The target, an endonuclease domain-containing protein from Brevundimonas sp. (possibly one domain of it): MVGGRISRARELRREQTAAERRLWSCLRDRGLGGYRWKRQVPIPPYYVDFLSPQIGLVIEVDGGQHSADTLRDARRTADLHARGLHVIRFWNYEIMEDLDAVCRTVLAACKRLDH

The starting design, a 65-residue minibinder: MRRRSELSDEELYDKAEDPEDIVELLFRYEYRRRRRRQGSVSPEEYRRLRRRYDEWIEEVREWLQ

This is the structural model for those sequences.
Amino acid sequence: MVGGRISRARELRREQTAAERRLWSCLRDRGLGGYRWKRQVPIPPYYVDFLSPQIGLVIEVDGGQHSADTLRDARRTADLHARGLHVIRFWNYEIMEDLDAVCRTVLAACKRLDH
Amino acid sequence: MRRRSELSDEELYDKAEDPEDIVELLFRYEYRRRRRRQGSVSPEEYRRLRRRYDEWIEEVREWLQ
């Protein structure tokens, strides 16, 4: 009997968790423009990766390798927009490879929404 | 114990371990945004907005049960 069928799924989740922690290092403690963020926020029927309640901005971190369901993604975005929330998305690799660029993009979005 | 409505944004954010507090902060953001754009929010518009967010708070509460 051979196990290990979920080994790749665990690896992908670990990679996504690492990207989320890296982005959090930028966002935490008002570190980016003084904005406040919460992680893993329930917005039924979803949990969003990051939310700034001050400006209604959601950040989603996407693993990307198996995300082929664009209809599901469009519905999720539409549902969040219906609640007055704005959504931006980053791939794991964008965060891991160039966190500074990601953070500048987030800050620009924050400033645009704050005005 | 103070009511949620009496807390400053900072106090509410620092205590916002409950998703319901996060929805309250979102209400405050939307209310302030409308005031900036419109100059004021009528009592009727306020009540509609308050009700919408109270319903959202209840939905979160039920979903997490």

The site centred on target strands and proline-rich loops. Binder helix 1 met target Arg36 and Lys38, helix 2 covered the area around target Pro53, and helix 3 lay along target Pro42 to Tyr47 and reached target Arg83.

Nothing here was measured: all structures and binding outcomes are predictions. Each candidate was built on and compared with the template, the best design so far.

## Candidate 1: Y29Q/W63F

Binder Tyr29 touched target Gln54 and Ile55 and hydrogen-bonded to the target backbone at Ile55 and Leu113. Binder Trp63 covered a patch of target Pro42, Pro44, Pro45 and Tyr47. On the target, Y29Q/W63F was a probable improvement, and it became the template.

Gln29 stayed against target Gln54 and Ile55, now bonding to the backbone of Gln54, and Phe63 kept the whole proline patch. Aromatic rings stack well on prolines, but either mutation could have supplied the gain.

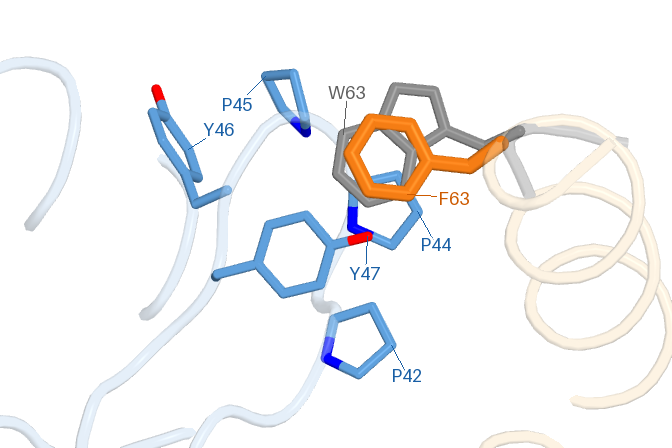
W63F beside target Pro42, Pro44, Pro45 and Tyr47, with the old side chain gray, the new one orange and target residues blue. Here and below, any dashes link polar atoms that lie close in one sampled model; some don't hold up in repeat predictions, and the text doesn't count them.

## Candidate 2: I22W/R36N/E59Y

Binder Ile22 sat against target Lys38, Val41 and Pro53, binder Arg36 grazed target Asp114, and binder Glu59 formed a salt bridge with target Arg83. The prediction was a far worse binder.

Trp22 kept the same neighbours, Asn36 had no lasting contact, and Tyr59 leaned on target Pro44 and Arg83. Binder Tyr13 lost its backbone hydrogen bond to target Lys38. Crowding at position 22 or the missing charge pair may have been responsible.

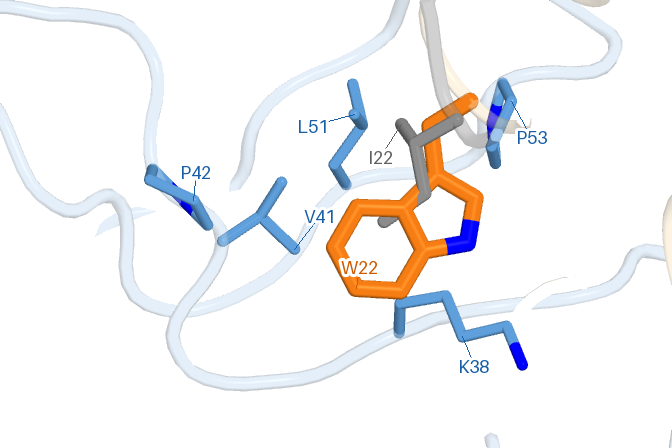
I22W among target Lys38, Val41 and Pro53.

## Candidate 3: I22R/Q29M/E59K

These mutations replaced binder Ile22 by target Val41, binder Gln29 by target Gln54, and binder Glu59 opposite target Arg83. The candidate was rated as probably a much worse binder.

It could not be placed reliably, so its contacts are unknown. Positive charges near target Lys38 and Arg83 would plausibly be repelled.

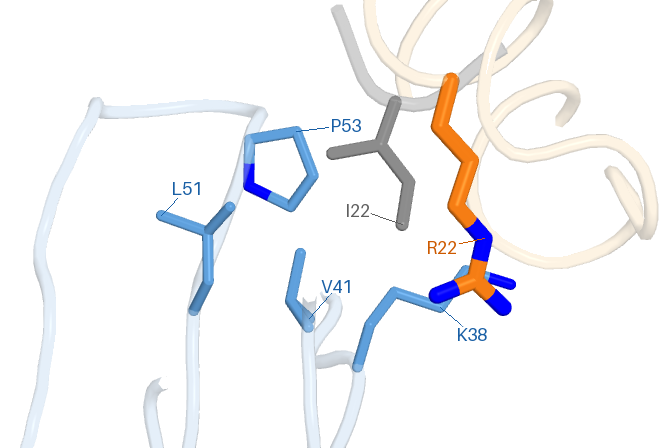
I22R, laid onto the earlier design's pose, near target Lys38, Val41, Leu51 and Pro53.

## Candidate 4: P19V/Y53K

Binder Pro19 rested on target Pro42, while binder Tyr53 only brushed target Arg83. In the model, this variant performed far worse than the template.

No trustworthy bound arrangement emerged, so contacts cannot explain the result. Either mutation might have disturbed the binder's own fold.

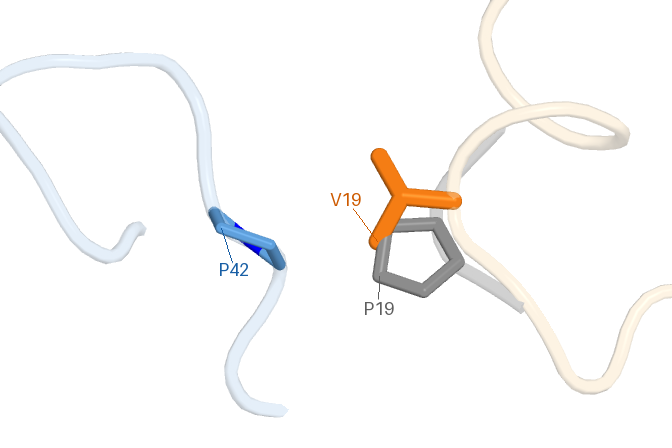
P19V opposite target Pro42.

## Candidate 5: F63Y

Binder Phe63, lying on the target's proline patch, received a hydroxyl group. With F63Y in the sequence, affinity was expected to be lower.

Tyr63 kept the patch and added a hydrogen bond to the backbone of target Pro45. That bond may not have repaid the cost of stripping water from the hydroxyl.

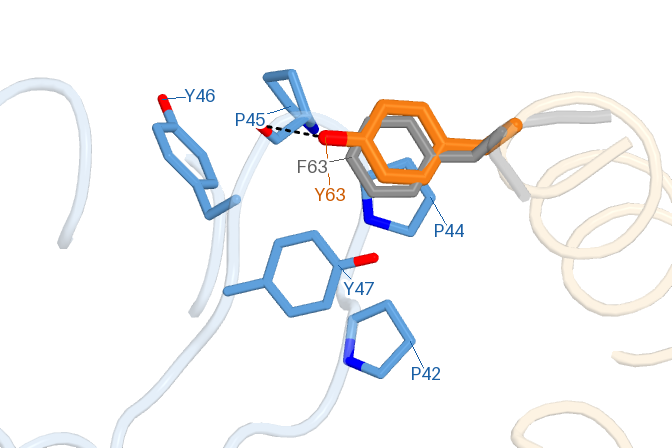
F63Y with target Pro42, Pro44, Pro45 and Tyr47.

## Candidate 6: F63I

The same binder ring on the proline patch gave way to a branched aliphatic side chain. F63I was predicted to yield a much looser binder.

Ile63 reached only target Pro44. Binder Leu64 lost target Pro42, although binder Glu59 gained contact with target Pro44. Hydrophobicity alone was apparently insufficient without the reach to span the patch.

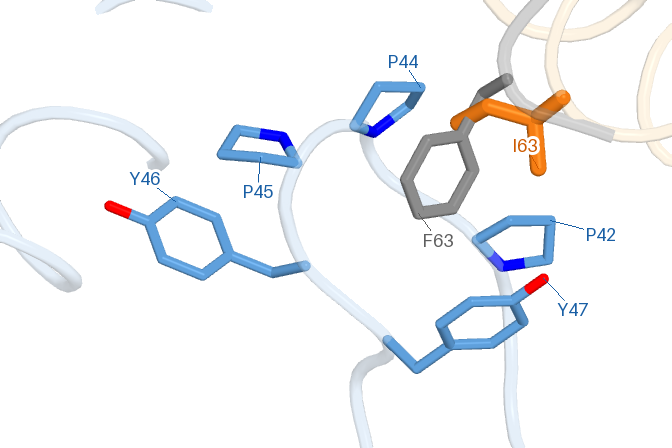
F63I with target Pro42, Pro44, Pro45 and Tyr47.

## Candidate 7: E59Y/F63M

Binder Glu59 had paired with target Arg83, and binder Phe63 had covered the proline patch. E59Y/F63M was a probable impairment, and a large one.

Both new side chains touched only target Pro44. Binder Trp56 lost target Leu85, and binder Leu64 lost target Pro42, suggesting a weakened hold along helix 3.

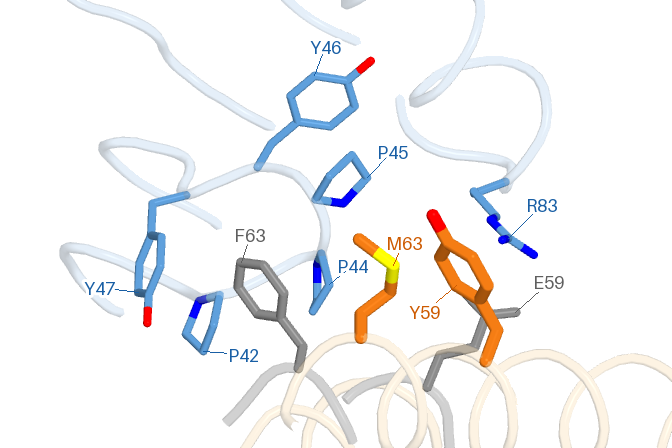
F63M and E59Y near target Pro42, Pro44, Tyr47 and Arg83.

## Candidate 8: I22Q/L25M/F63L

Binder Ile22 and Leu25 both touched target Pro53, while binder Phe63 occupied the proline patch. The computed result was a far worse binder.

Its position on the target was too uncertain to interpret. Polarity at position 22 and loss of the ring at 63 are both plausible causes.

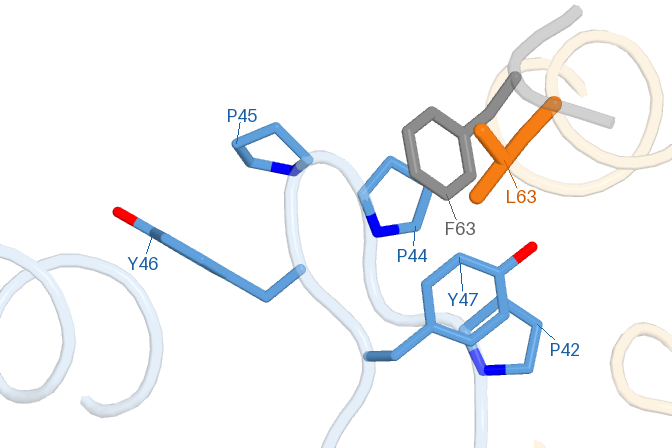
F63L with target Pro42, Pro44, Pro45 and Tyr47.

## Candidate 9: A16M/L64Y

Ala16, in a binder loop, hydrogen-bonded through its backbone to target Lys38, and binder Leu64 touched target Pro42. The candidate was assessed as probably a far worse binder.

Met16 kept the bond and pressed against target Lys38 and Pro53, while Tyr64 stayed on target Pro42. Binder Tyr13, however, lost its hold on target Lys38 and gained target Gln54. The methionine may have displaced a useful neighbour, though its effect was not isolated.

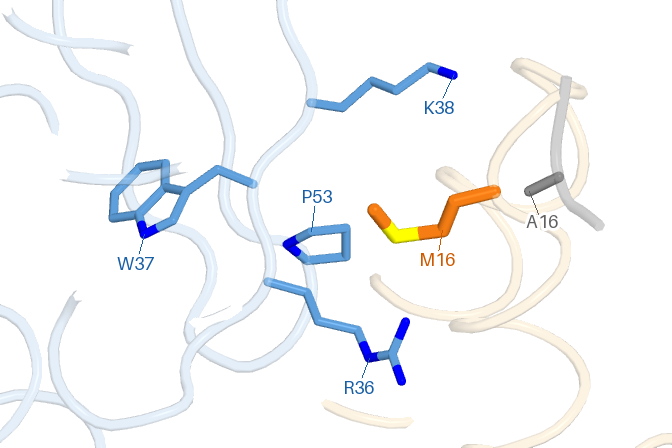
A16M near target Arg36, Trp37, Lys38 and Pro53.

## Candidate 10: Q29R

Binder Gln29 lay against target Gln54 and Ile55, bonding to the former's backbone. The Q29R variant was modelled as on par with the template, which was retained.

Arg29 bonded to the backbone of target Ile55 and touched target Ile55 and Gly56, while binder Trp56 lost target Leu85. One backbone bond seemingly substituted for another.

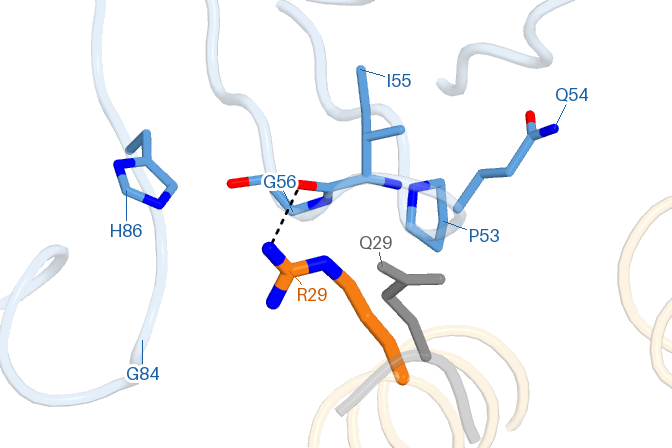
Q29R beside target Gln54, Ile55 and Gly56.

## Candidate 11: E59Y/V60M

Binder Glu59 paired with target Arg83, and binder Val60 sat on target Pro44. With both mutations in place, predicted affinity was much lower.

Tyr59 touched target Pro44, and Met60 spread across target Pro42 and Pro44. Binder Phe63 lost target Pro42, binder Trp56 lost target Leu85, and binder Ala16 lost its bond to target Lys38. Crowding by methionine may have compounded the loss of the salt bridge.

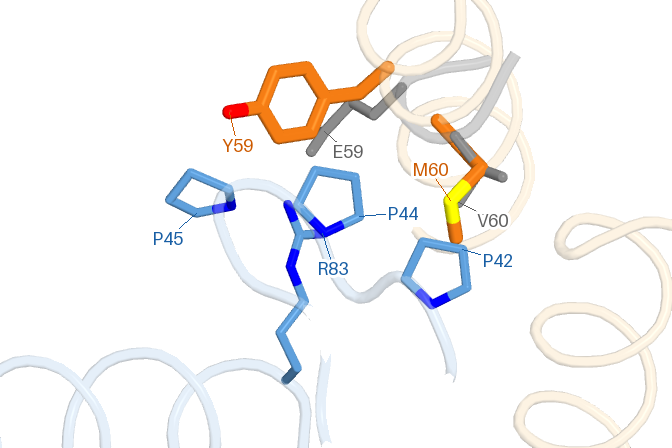
E59Y and V60M near target Pro42, Pro44 and Arg83.

## Candidate 12: Y13W/F63M

Binder Tyr13 lay against target Arg36, Lys38 and Pro53, and binder Phe63 against the proline patch. The pair was predicted to yield a binder about equivalent to the template, and was not kept.

Trp13 added target Trp37 but lost the backbone bond to target Lys38, and binder Leu64 lost target Pro42. Unlike in candidate 7, Met63 spanned the patch and reached target Tyr46. Methionine may therefore serve in some settings, or the two mutations may have offset each other.

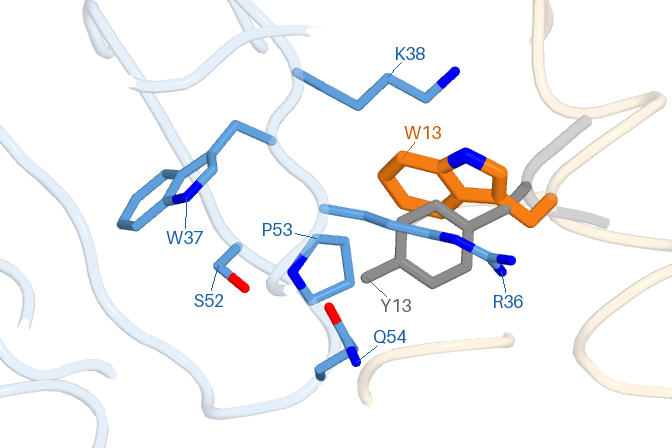
Y13W among target Arg36, Trp37, Lys38 and Pro53.

## Candidate 13: F63R

A charged side chain replaced binder Phe63 on the proline patch. F63R was a probable severe impairment.

Arg63 held only target Pro44, and binder Trp56 lost target Leu85. A flexible cation was presumably a poor match for this largely nonpolar surface.

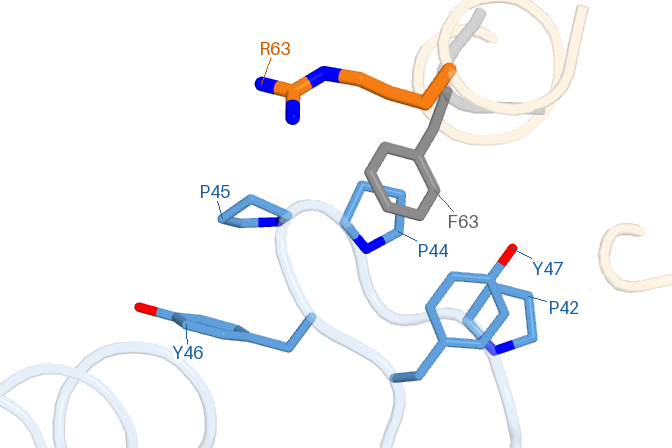
F63R with target Pro42, Pro44, Pro45 and Tyr47.

## Candidate 14: E10R/L25F

Binder Glu10 formed salt bridges with target Arg30 and Arg36, and binder Leu25 touched target Pro53. The prediction was a worse binder.

Arg10 found no stable partner, while Phe25 covered target Pro53 and Gln54. Binder Tyr13 traded its packing against target Lys38 for contact and a hydrogen bond with target Gln54. Charge reversal beside the arginines is the simplest explanation, but Phe25 may have contributed.

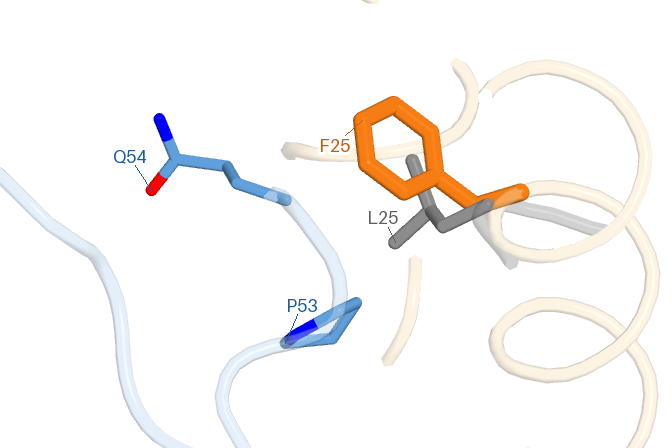
L25F beside target Pro53 and Gln54.

## Candidate 15: Y13W/K15R/Q29F

Binder Tyr13 touched target Arg36, Lys38 and Pro53, binder Lys15 had no regular partner, and binder Gln29 bonded to the backbone of target Gln54. The candidate was rated as probably a better binder and became the template.

Trp13 added target Trp37, Arg15 stayed free of the target, and Phe29 settled on target Pro53 and Gln54. Binder Arg37 gained a bond to the backbone of target His115. Meanwhile, binder positions 13 and 16 lost their backbone bonds to target Lys38, and binder Leu25 and Leu26 eased off target Pro53 and Leu85, respectively. Broader aromatic packing may have outweighed these losses, though no single mutation can be credited.

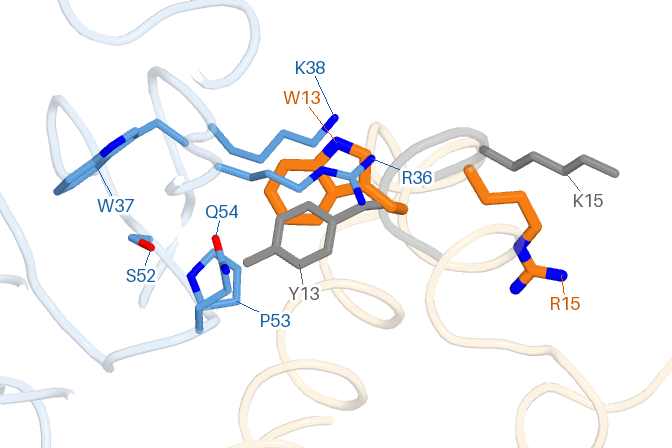
Y13W and K15R with target Arg36, Trp37, Lys38 and Pro53.

## Candidate 16: D21N

Binder Asp21, in helix 2, made no persistent contact with the target. In the model, D21N performed better than the template and replaced it.

Asn21 made no persistent contact either. Binder Ala16 gained packing against target Lys38, while binder Glu10 lost target Arg30 and binder Trp13 lost target Trp37. These contacts do not explain the gain, and removing the charge may have acted indirectly.

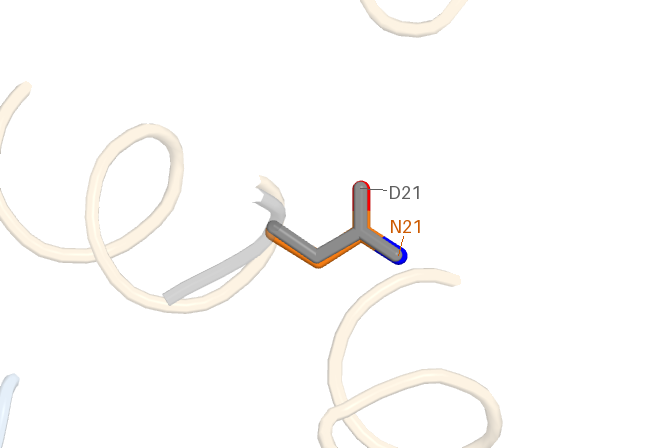
D21N, with no target residue close enough to be drawn.

## Candidate 17: L25F/F29Y/E59Q

Binder Leu25 now just skimmed target Pro53, binder Phe29 lay on target Pro53 and Gln54, and binder Glu59 paired with target Arg83. With these mutations, affinity was expected to be lower.

Phe25 occupied target Pro53 and Gln54, Tyr29 shifted to target Gln54 and Ile55, and Gln59 hydrogen-bonded to target Arg83. Helix 1 regained target Arg30 and Trp37, but binder Arg33 lost a bond to the backbone of target Gln54. That loss or the missing salt bridge could account for the decline.

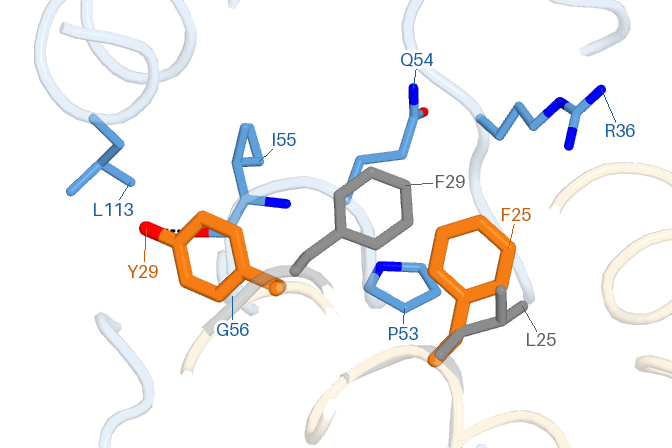
F29Y and L25F near target Pro53, Gln54 and Ile55.

## Candidate 18: R37H/E59R/L64M

In this template, binder Arg37 bonded to the backbone of target Leu113, binder Glu59 paired with target Arg83, and binder Leu64 touched target Pro42. The mutations were computed to yield a roughly equivalent binder, so the template stood.

His37 touched target His115 and bonded to its backbone, Arg59 scarcely reached the target, and Met64 kept target Pro42. Binder Leu26 lost target Leu51. The salt bridge thus seemed dispensable here, perhaps because other changes compensated.

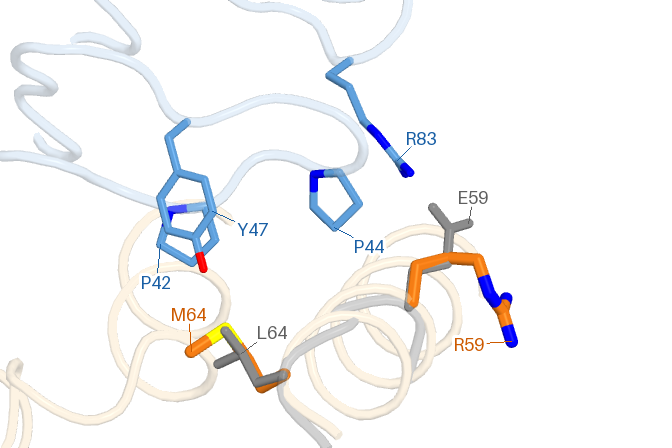
L64M and E59R near target Pro42, Pro44 and Arg83.

## Candidate 19: R36Q

The binder's Arg36 hydrogen-bonded to the backbone of target Asp114. R36Q was a probable wash and was not adopted.

Gln36 had no lasting target contact, suggesting that this bond near the target's chain end contributed little.

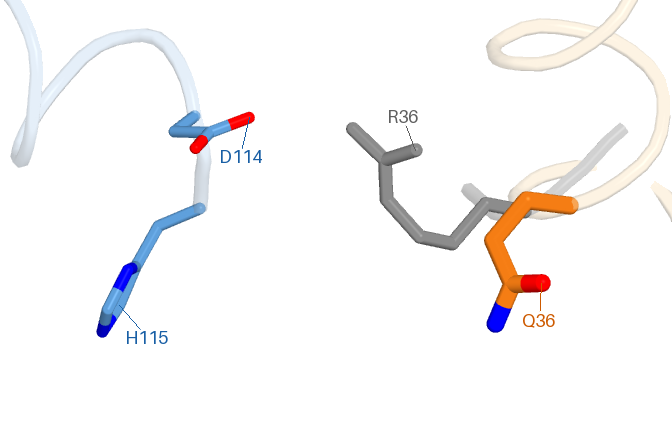
Binder mutation R36Q near target Asp114 and His115.

## The final design

Candidate 16 was the best overall. It carried Y13W/K15R/D21N/Y29F/W63F relative to the start and was predicted to bind far better, with a confidently modelled interface.

Its sequence: MRRRSELSDEELWDRAEDPENIVELLFRFEYRRRRRRQGSVSPEEYRRLRRRYDEWIEEVREFLQ

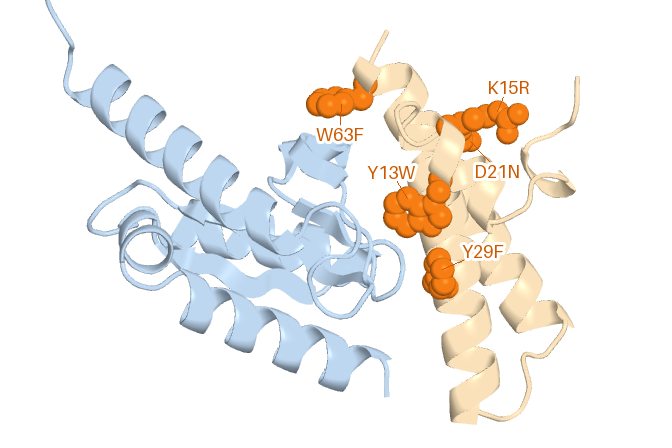
The final complex, with the target pale blue, the binder pale orange and side chains that differ from the start as orange spheres.

## What this target wants

The predictions favored a broad nonpolar side chain at binder position 63, spanning target Pro42, Pro44, Pro45 and Tyr47. Phenylalanine beat tyrosine, isoleucine and arginine in direct comparisons. Binder Pro19, Trp56, Val60 and Leu64 completed that side of the interface. Around target Lys38 and Pro53, the favored arrangement placed aromatics at binder positions 13 and 29 beside aliphatic Ala16, Ile22 and Leu26, although the aromatics' benefit appeared only in combination.

The best model also paired binder Glu10 with target Arg36 and binder Glu59 with target Arg83, though the latter pair was once given up without a predicted cost. Away from the interface, asparagine was favored over aspartate at binder position 21.

The predictions argued against a charged or short, branched side chain at binder position 63. More tentatively, since these came with other mutations, they disfavored extra bulk at 16, 22, 25 or 60, polarity at 22, replacing Pro19, and a positive charge at 10. An added contact or hydrogen bond was not by itself a sign of tighter predicted binding.